A helical minibinder against an HNH nuclease domain

The starting design is a 66-residue minibinder with two helices, set against an HNH nuclease domain-containing protein from a Puniceicoccaceae bacterium.

Target sequence: MSELKRFPIKYIRDYIKKDYKLRDKCYICGSEKNLELHHLFSISQLFNEWCIKNKVIEIDTVEKITSLREKFAIDCKHSLDHHNLFTLCKAHHQRLHTIYGQRYSNHLAPKIKNWLDIQKEKHGK

Starting binder sequence: GDDDEEEDDEFFYNMQQSAKKLKKKFEKLLKGASPEQRKKLKKLFEKRFEKMMRRFLRALQQRFQQ

Co-folded model of the target and the binder:
Amino acid sequence: MSELKRFPIKYIRDYIKKDYKLRDKCYICGSEKNLELHHLFSISQLFNEWCIKNKVIEIDTVEKITSLREKFAIDCKHSLDHHNLFTLCKAHHQRLHTIYGQRYSNHLAPKIKNWLDIQKEKHGK
Amino acid sequence: GDDDEEEDDEFFYNMQQSAKKLKKKFEKLLKGASPEQRKKLKKLFEKRFEKMMRRFLRALQQRFQQ
Repeated sequence: MSELKRFPIKYIRDYIKKDYKLRDKCYICGSEKNLELHHLFSISQLFNEWCIKNKVIEIDTVEKITSLREKFAIDCKHSLDHHNLFTLCKAHHQRLHTIYGQRYSNHLAPKIKNWLDIQKEKHGK
Repeated sequence: GDDDEEEDDEFFYNMQQSAKKLKKKFEKLLKGASPEQRKKLKKLFEKRFEKMMRRFLRALQQRFQQ
């Protein structure tokens, strides 16, 4: 029996993020320093909502979480896809969260994407 | 910075524990139940479980309102 040693969401994050990569410059300003990866959609919000909608009751073994995370990744592929990842310098990443909050609702993702594009355009002139 | 929070980890754990407790309660009631009683208990469990999940969905959404 392979009991979970961590919260289930940590197994989900590890699986989803294993192929995530930083780009070489900030999406907004092109800076190559102090780069951070921003997820437009929170993985924890997606997973908690997915579990509620799918009535996931028991995730108490490594075997269960391993099969569930594959289904989760498929079902939420659109939101988890690399097109919703943005490399931002620390300054712009902090500004995004100052404006929209650290825990913004995933419903705001389109608005925040638009904000990212507007900021990028301003730097490109 | 990662957008995920430890509070969300605890939220899921509490939801899972509540679901386990409800399931165990109904499994205990199913012991010795007639086929007719099992049908009624299954419908009651499904109703109670849906109500619990709607409550958790509401709570989750309130954490992230803006």

The binder's acidic N-terminal stretch meets the target's K10, R13, K17 and R103. Its first helix continues past target F7, I9, F47 and I57, while the second returns across target K55 and I52 toward the loop from R103 to S105. Nothing here is measured in a laboratory: both the structures and the effects of mutations are computed. Mutations are always in the binder, and each mutant is compared with the reference, the best design up to that point.

The first mutant combines D9H, F11I, F49L and F64V, and is predicted to weaken binding greatly. In the reference, binder D9 forms salt bridges with target K10 and R13, F49 lies against target K55 and I57, and F64 rests on target Q45 and R103 to S105. Binder F11 only grazes target N48. The mutant has no reliable modelled pose, so the lost charge and smaller side chains are only suspects.

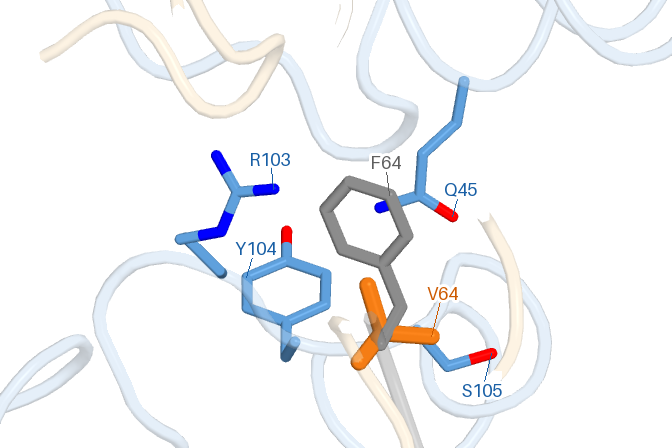
F64V near target Q45, R103, Y104 and S105, with the mutant laid onto the earlier pose; in close-ups the old side chain is gray, the new one orange and the target blue. In every panel, a dashed line is a polar contact in that particular model; a bond that most other predictions lack is treated as absent in the text.

With D9R, Y13T, K20H and F56L, the predicted bond with the target is far weaker than in the reference. Binder Y13, K20 and F56 originally touch target F7, E58 and, faintly, I52. Again no dependable pose emerges. An arginine facing target K10 and R13 would plausibly turn attraction into repulsion, though it is not tested alone.

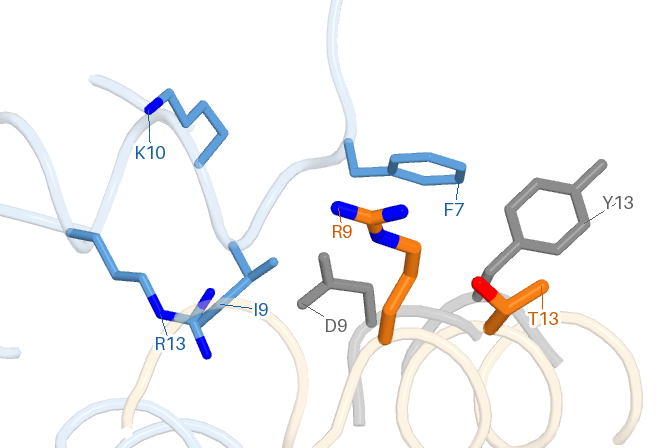
D9R and Y13T with target F7, I9, K10 and R13.

The mutant carrying D4N, A19L and F49L probably binds more tightly, according to the prediction. Binder residue 4 gives up its salt bridge to target R13 and settles against R103. Both new leucines touch target I57, and the one at 19 offers more nonpolar surface than alanine, which may help. All three mutations enter the reference.

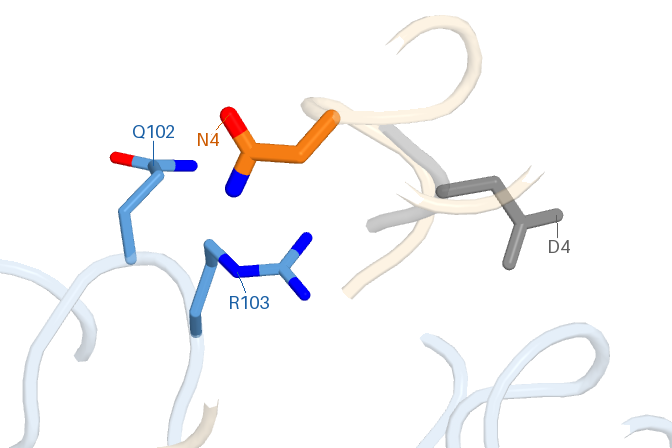
D4N with target Q102 and R103, the old binder laid onto the new pose.

Q16M on its own strengthens predicted binding and is carried forward. The binder's glutamine hydrogen-bonds to the backbone of target V56, I57 and I59, whereas methionine simply lies against I57. Burying a polar amide costs it its bonds to water, so a flexible nonpolar chain may suit this hydrophobic patch better.

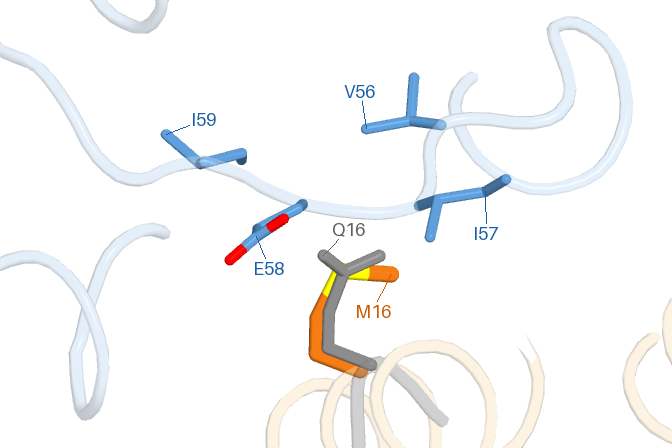
Q16M with target V56, I57, E58 and I59.

In the E5D, F12L and F64L mutant, the modelled bond is much weaker. The shorter acid at binder position 5 loses its salt bridge to target R13. Binder L12 keeps target I9, F47 and N48 but no longer reaches P8, C51 or I59, while L64 retains the phenylalanine's partners, target Q45 and S105. The cost cannot be assigned to any one change.

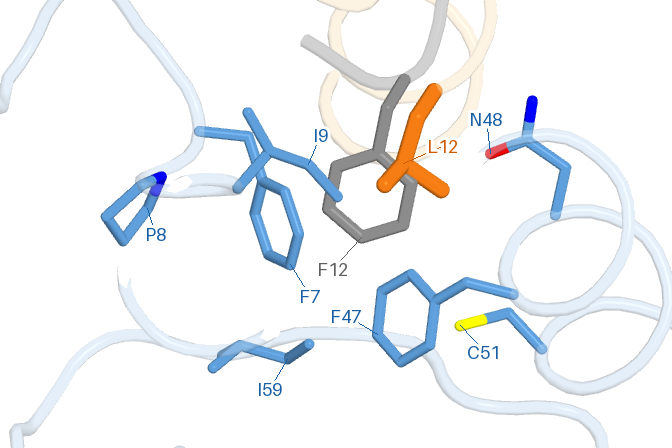
F12L with target P8, I9, F47, N48, C51 and I59.

D3E, F12N, K31A and F64Y together are probably tighter in the model, and all are kept. Binder N12 covers less surface than phenylalanine but hydrogen-bonds to target N48, and the neighboring binder M16 now reaches target C51 and V56. Binder Y64 adds target R103 and Y104 to its contacts. Binder residue 3 loses a salt bridge to target K17, and residue 31 has no lasting contact before or after. The wider reach of M16 and Y64 may account for the gain.

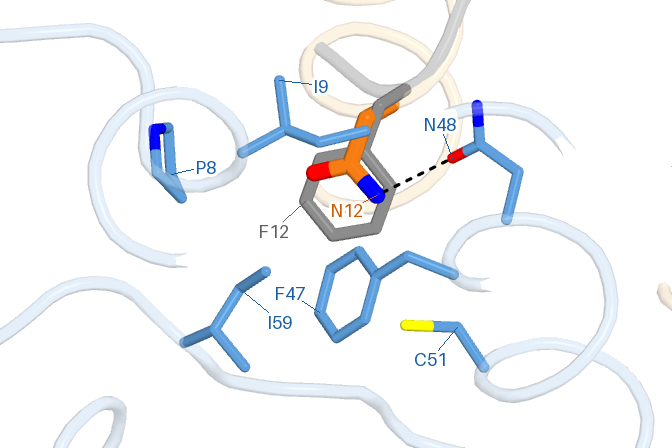
F12N with target P8, I9, F47, N48, C51 and I59.

Combining E10M, L49A, Y64R and Q65I sharply weakens predicted binding. The pose shifts, and binder residues 64 and 65 both let go of the target. Lost are the tyrosine's packing and the hydrogen bonds from binder Q65 to the backbone of target Q102, R103 and S105. Binder A49 also loses target K55, while M10 gains a firmer contact with target F7. Release of the C-terminal end is a likely cause.

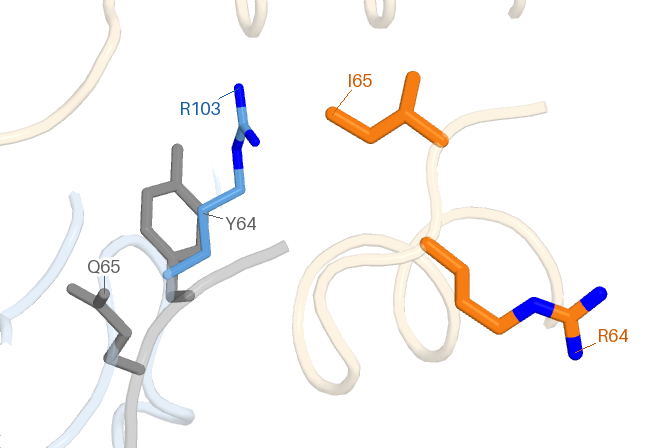
Q65I and Y64R with target R103, the old binder laid onto the new pose.

In the Q66I mutant, the computed bond is weaker than in the reference. The binder's last residue only brushes target S105 and L108 as glutamine, and holds no contact as isoleucine. Its neighbors suffer too: binder R63 and Q65 lose backbone-directed hydrogen bonds to target R103 and Q102, respectively. A side chain branched close to the backbone may disturb how this tail lies.

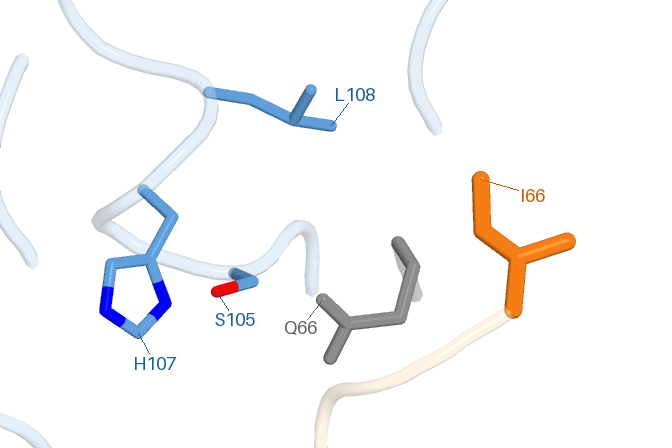
Q66I with target S105, H107 and L108.

F11R, K20E and Q66M give a mutant predicted to be far looser, with no trustworthy pose. In the reference, binder F11 rests on target N48, K20 pairs with target D60, and Q66 is marginal. Reversing the charge at 20 would put an acid near the target's E58 and D60, a plausible but unisolated penalty.

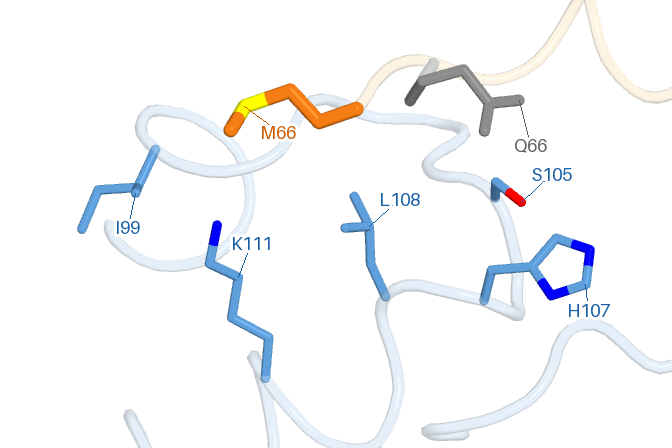
Q66M with target I99, S105, H107, L108 and K111.

The set K20R, L49V, L60A and Q65D greatly weakens modelled binding. Binder R20 keeps the positive charge but not the salt bridge to target D60, and V49 loses target K55. Binder A60 no longer reaches target N48 and E49, and D65 lacks the glutamine's hydrogen bonds to the target loop. Aspartate is shorter and its side chain cannot donate a hydrogen bond, which may explain that loss.

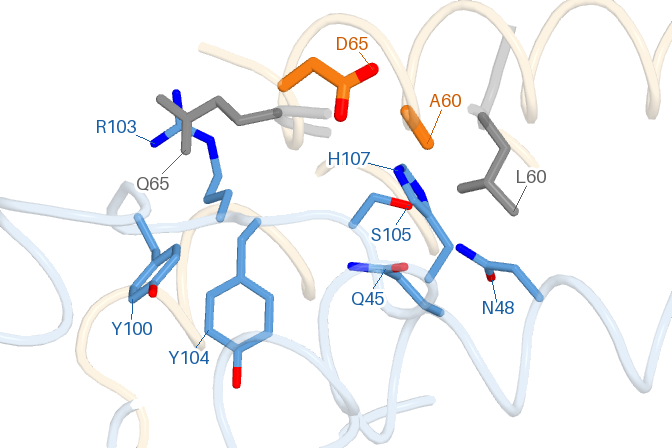
Q65D and L60A with target Q45, N48, R103, Y104 and S105.

With E3L, E50D, R63M and Q66Y, the predicted bond is stronger. Binder L3 finds target H97, D50 forms a salt bridge with target K55, and Y66 lies against target S105, all from positions that had little or no contact. Binder M63 preserves the backbone hydrogen bond to target R103 while removing a positive charge beside it. Each change is chemically reasonable, though none is isolated, and all four join the reference.

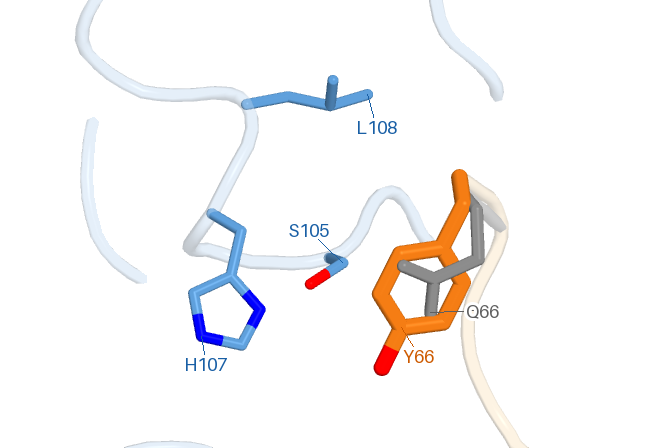
Q66Y with target S105, H107 and L108.

The reversion N12F is probably indistinguishable from the reference in predicted binding. The ring regains target P8, F47 and I59, but the hydrogen bond to target N48 goes, and binder M16 withdraws from target C51 and V56. Binder positions 12 and 16 seem to share one patch, with two comparable ways of covering it. This also suggests that F12N was not the main source of the earlier gain. Asparagine stays.

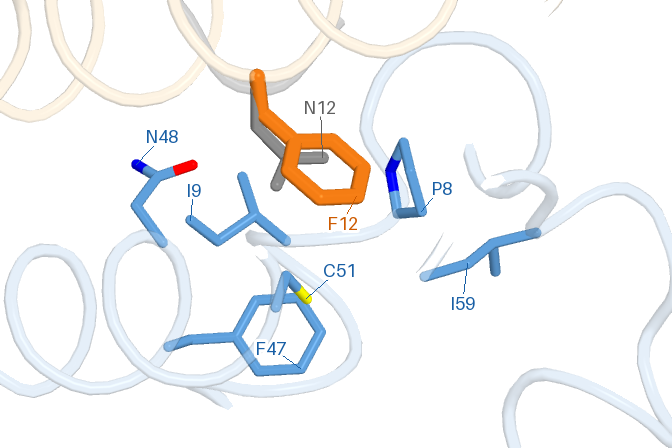
N12F with target P8, I9, F47, N48, C51 and I59.

L60G alone weakens computed binding by a large margin. The binder's leucine lies across target N48 and E49, and glycine makes no lasting contact. Glycine also destabilizes helices, but alanine, a good helix former, lost the same contacts in an earlier, much weaker mutant. The leucine's bulk therefore probably matters, even against polar partners.

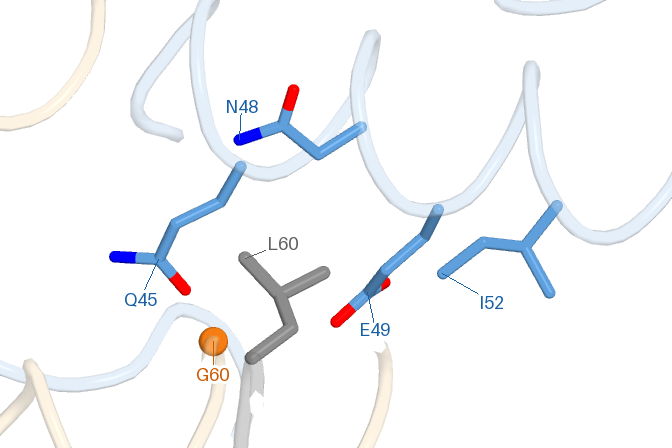
L60G with target Q45, N48, E49 and I52.

In the L3A, L19R, E46N and M53F mutant, the expected bond is far weaker. Binder A3 leaves target H97, F53 keeps target I52 but loses K55, and residue 46 gives up only a faint touch on target K55. Binder R19 gains hydrogen bonds to the backbone of target C51 and V56, yet brings a charge against the nonpolar V56 and I57, which may cost more than those bonds return.

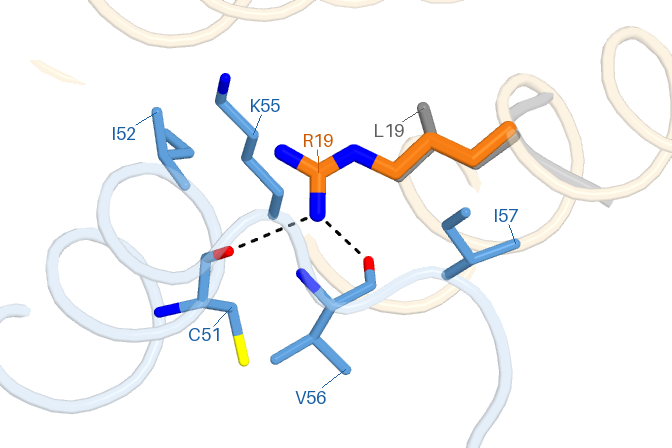
L19R with target C51, I52, K55, V56 and I57.

E5R, D8K and Y64L are predicted to make the complex much looser, and no credible pose is found. In the reference, binder E5 pairs with target R13 and K17, and D8 with target R103, so both reversals would set like charges together. Binder position 64 also loses the ring that lies against target Q45, R103 and S105.

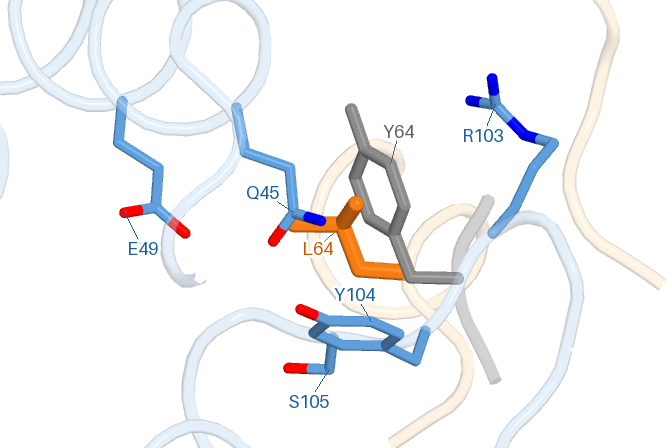
Y64L with target Q45, E49, R103, Y104 and S105, the mutant laid onto the earlier pose.

The combination of E10R, F11V, D50Q and L57E markedly weakens predicted binding. Binder V11 falls short of target N48 and I52, the charged E57 hardly meets target I52, and Q50 loses the salt bridge to target K55. Binder R10 adds only a glancing contact with target F7. Stripping nonpolar cover from the target's I52 is a likely contributor.

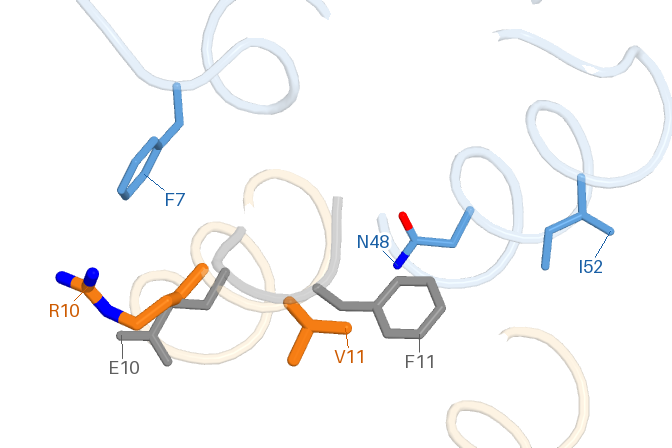
F11V and E10R with target F7, N48 and I52.

In the D2G mutant, the modelled bond is about as strong as in the reference. The binder's aspartate only skims target H39 and glycine has no lasting contact, so there appears to be little to lose. The mutation is not kept.

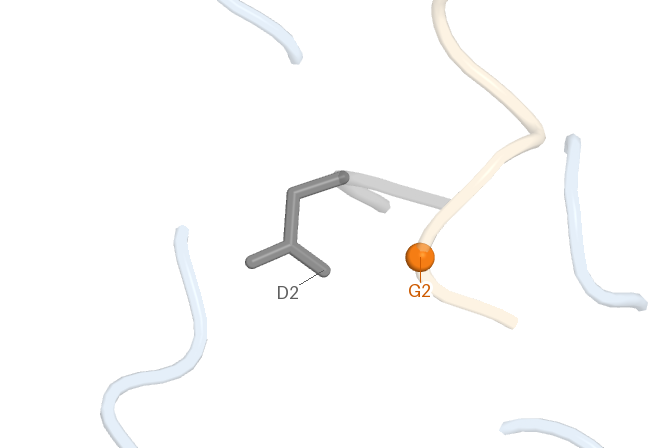
D2G with the old binder laid onto the new pose and no target residue close enough to draw.

The best design overall is thus the mutant that added E3L, E50D, R63M and Q66Y. It also carries D4N, F12N, Q16M, A19L, K31A, F49L and F64Y. Its interface is confidently modelled, and its predicted binding is far stronger than that of the starting design.

Final binder sequence: GDLNEEEDDEFNYNMMQSLKKLKKKFEKLLAGASPEQRKKLKKLFEKRLDKMMRRFLRALQQMYQY

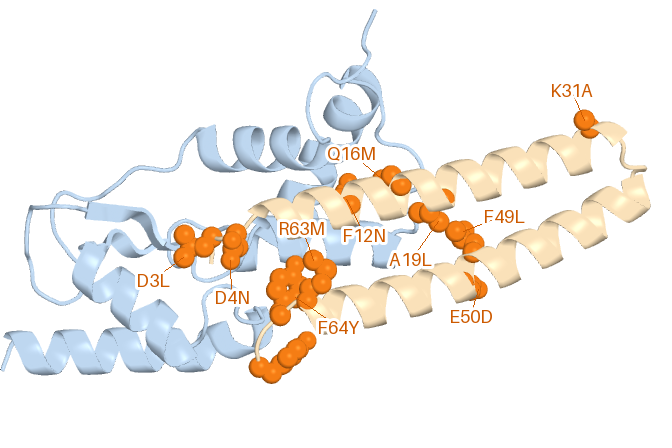
The final complex, with the target pale blue, the binder pale orange and side chains that differ from the start as orange spheres.

The predictions favor a binder with a nonpolar center and matching charges around it. Methionine at binder position 16 and leucines at 19 and 49 cover the patch around target I57, while F11, M15, M53, F56 and L57 surround target I52. Leucine at 60 spans target N48 and E49, and position 12 accepts asparagine or phenylalanine. Acids at binder positions 5, 8 and 9 suit target K10, R13, K17 and R103, lysine at 20 suits target D60, and aspartate at 50 suits target K55. Along the target loop from G101 to S105, the favored tail has an aromatic ring at 64, a hydrogen-bonding glutamine at 65, an uncharged residue at 63 and tyrosine at 66.

Single mutations give the firmest evidence, favoring methionine over glutamine at 16 and counting against glycine at 60 and isoleucine at 66. The combined mutants suggest, less certainly, avoiding reversed charges at 5, 8, 9 and 20, charged side chains against target I52 or I57, and loss of the ring at 64 or the glutamine at 65.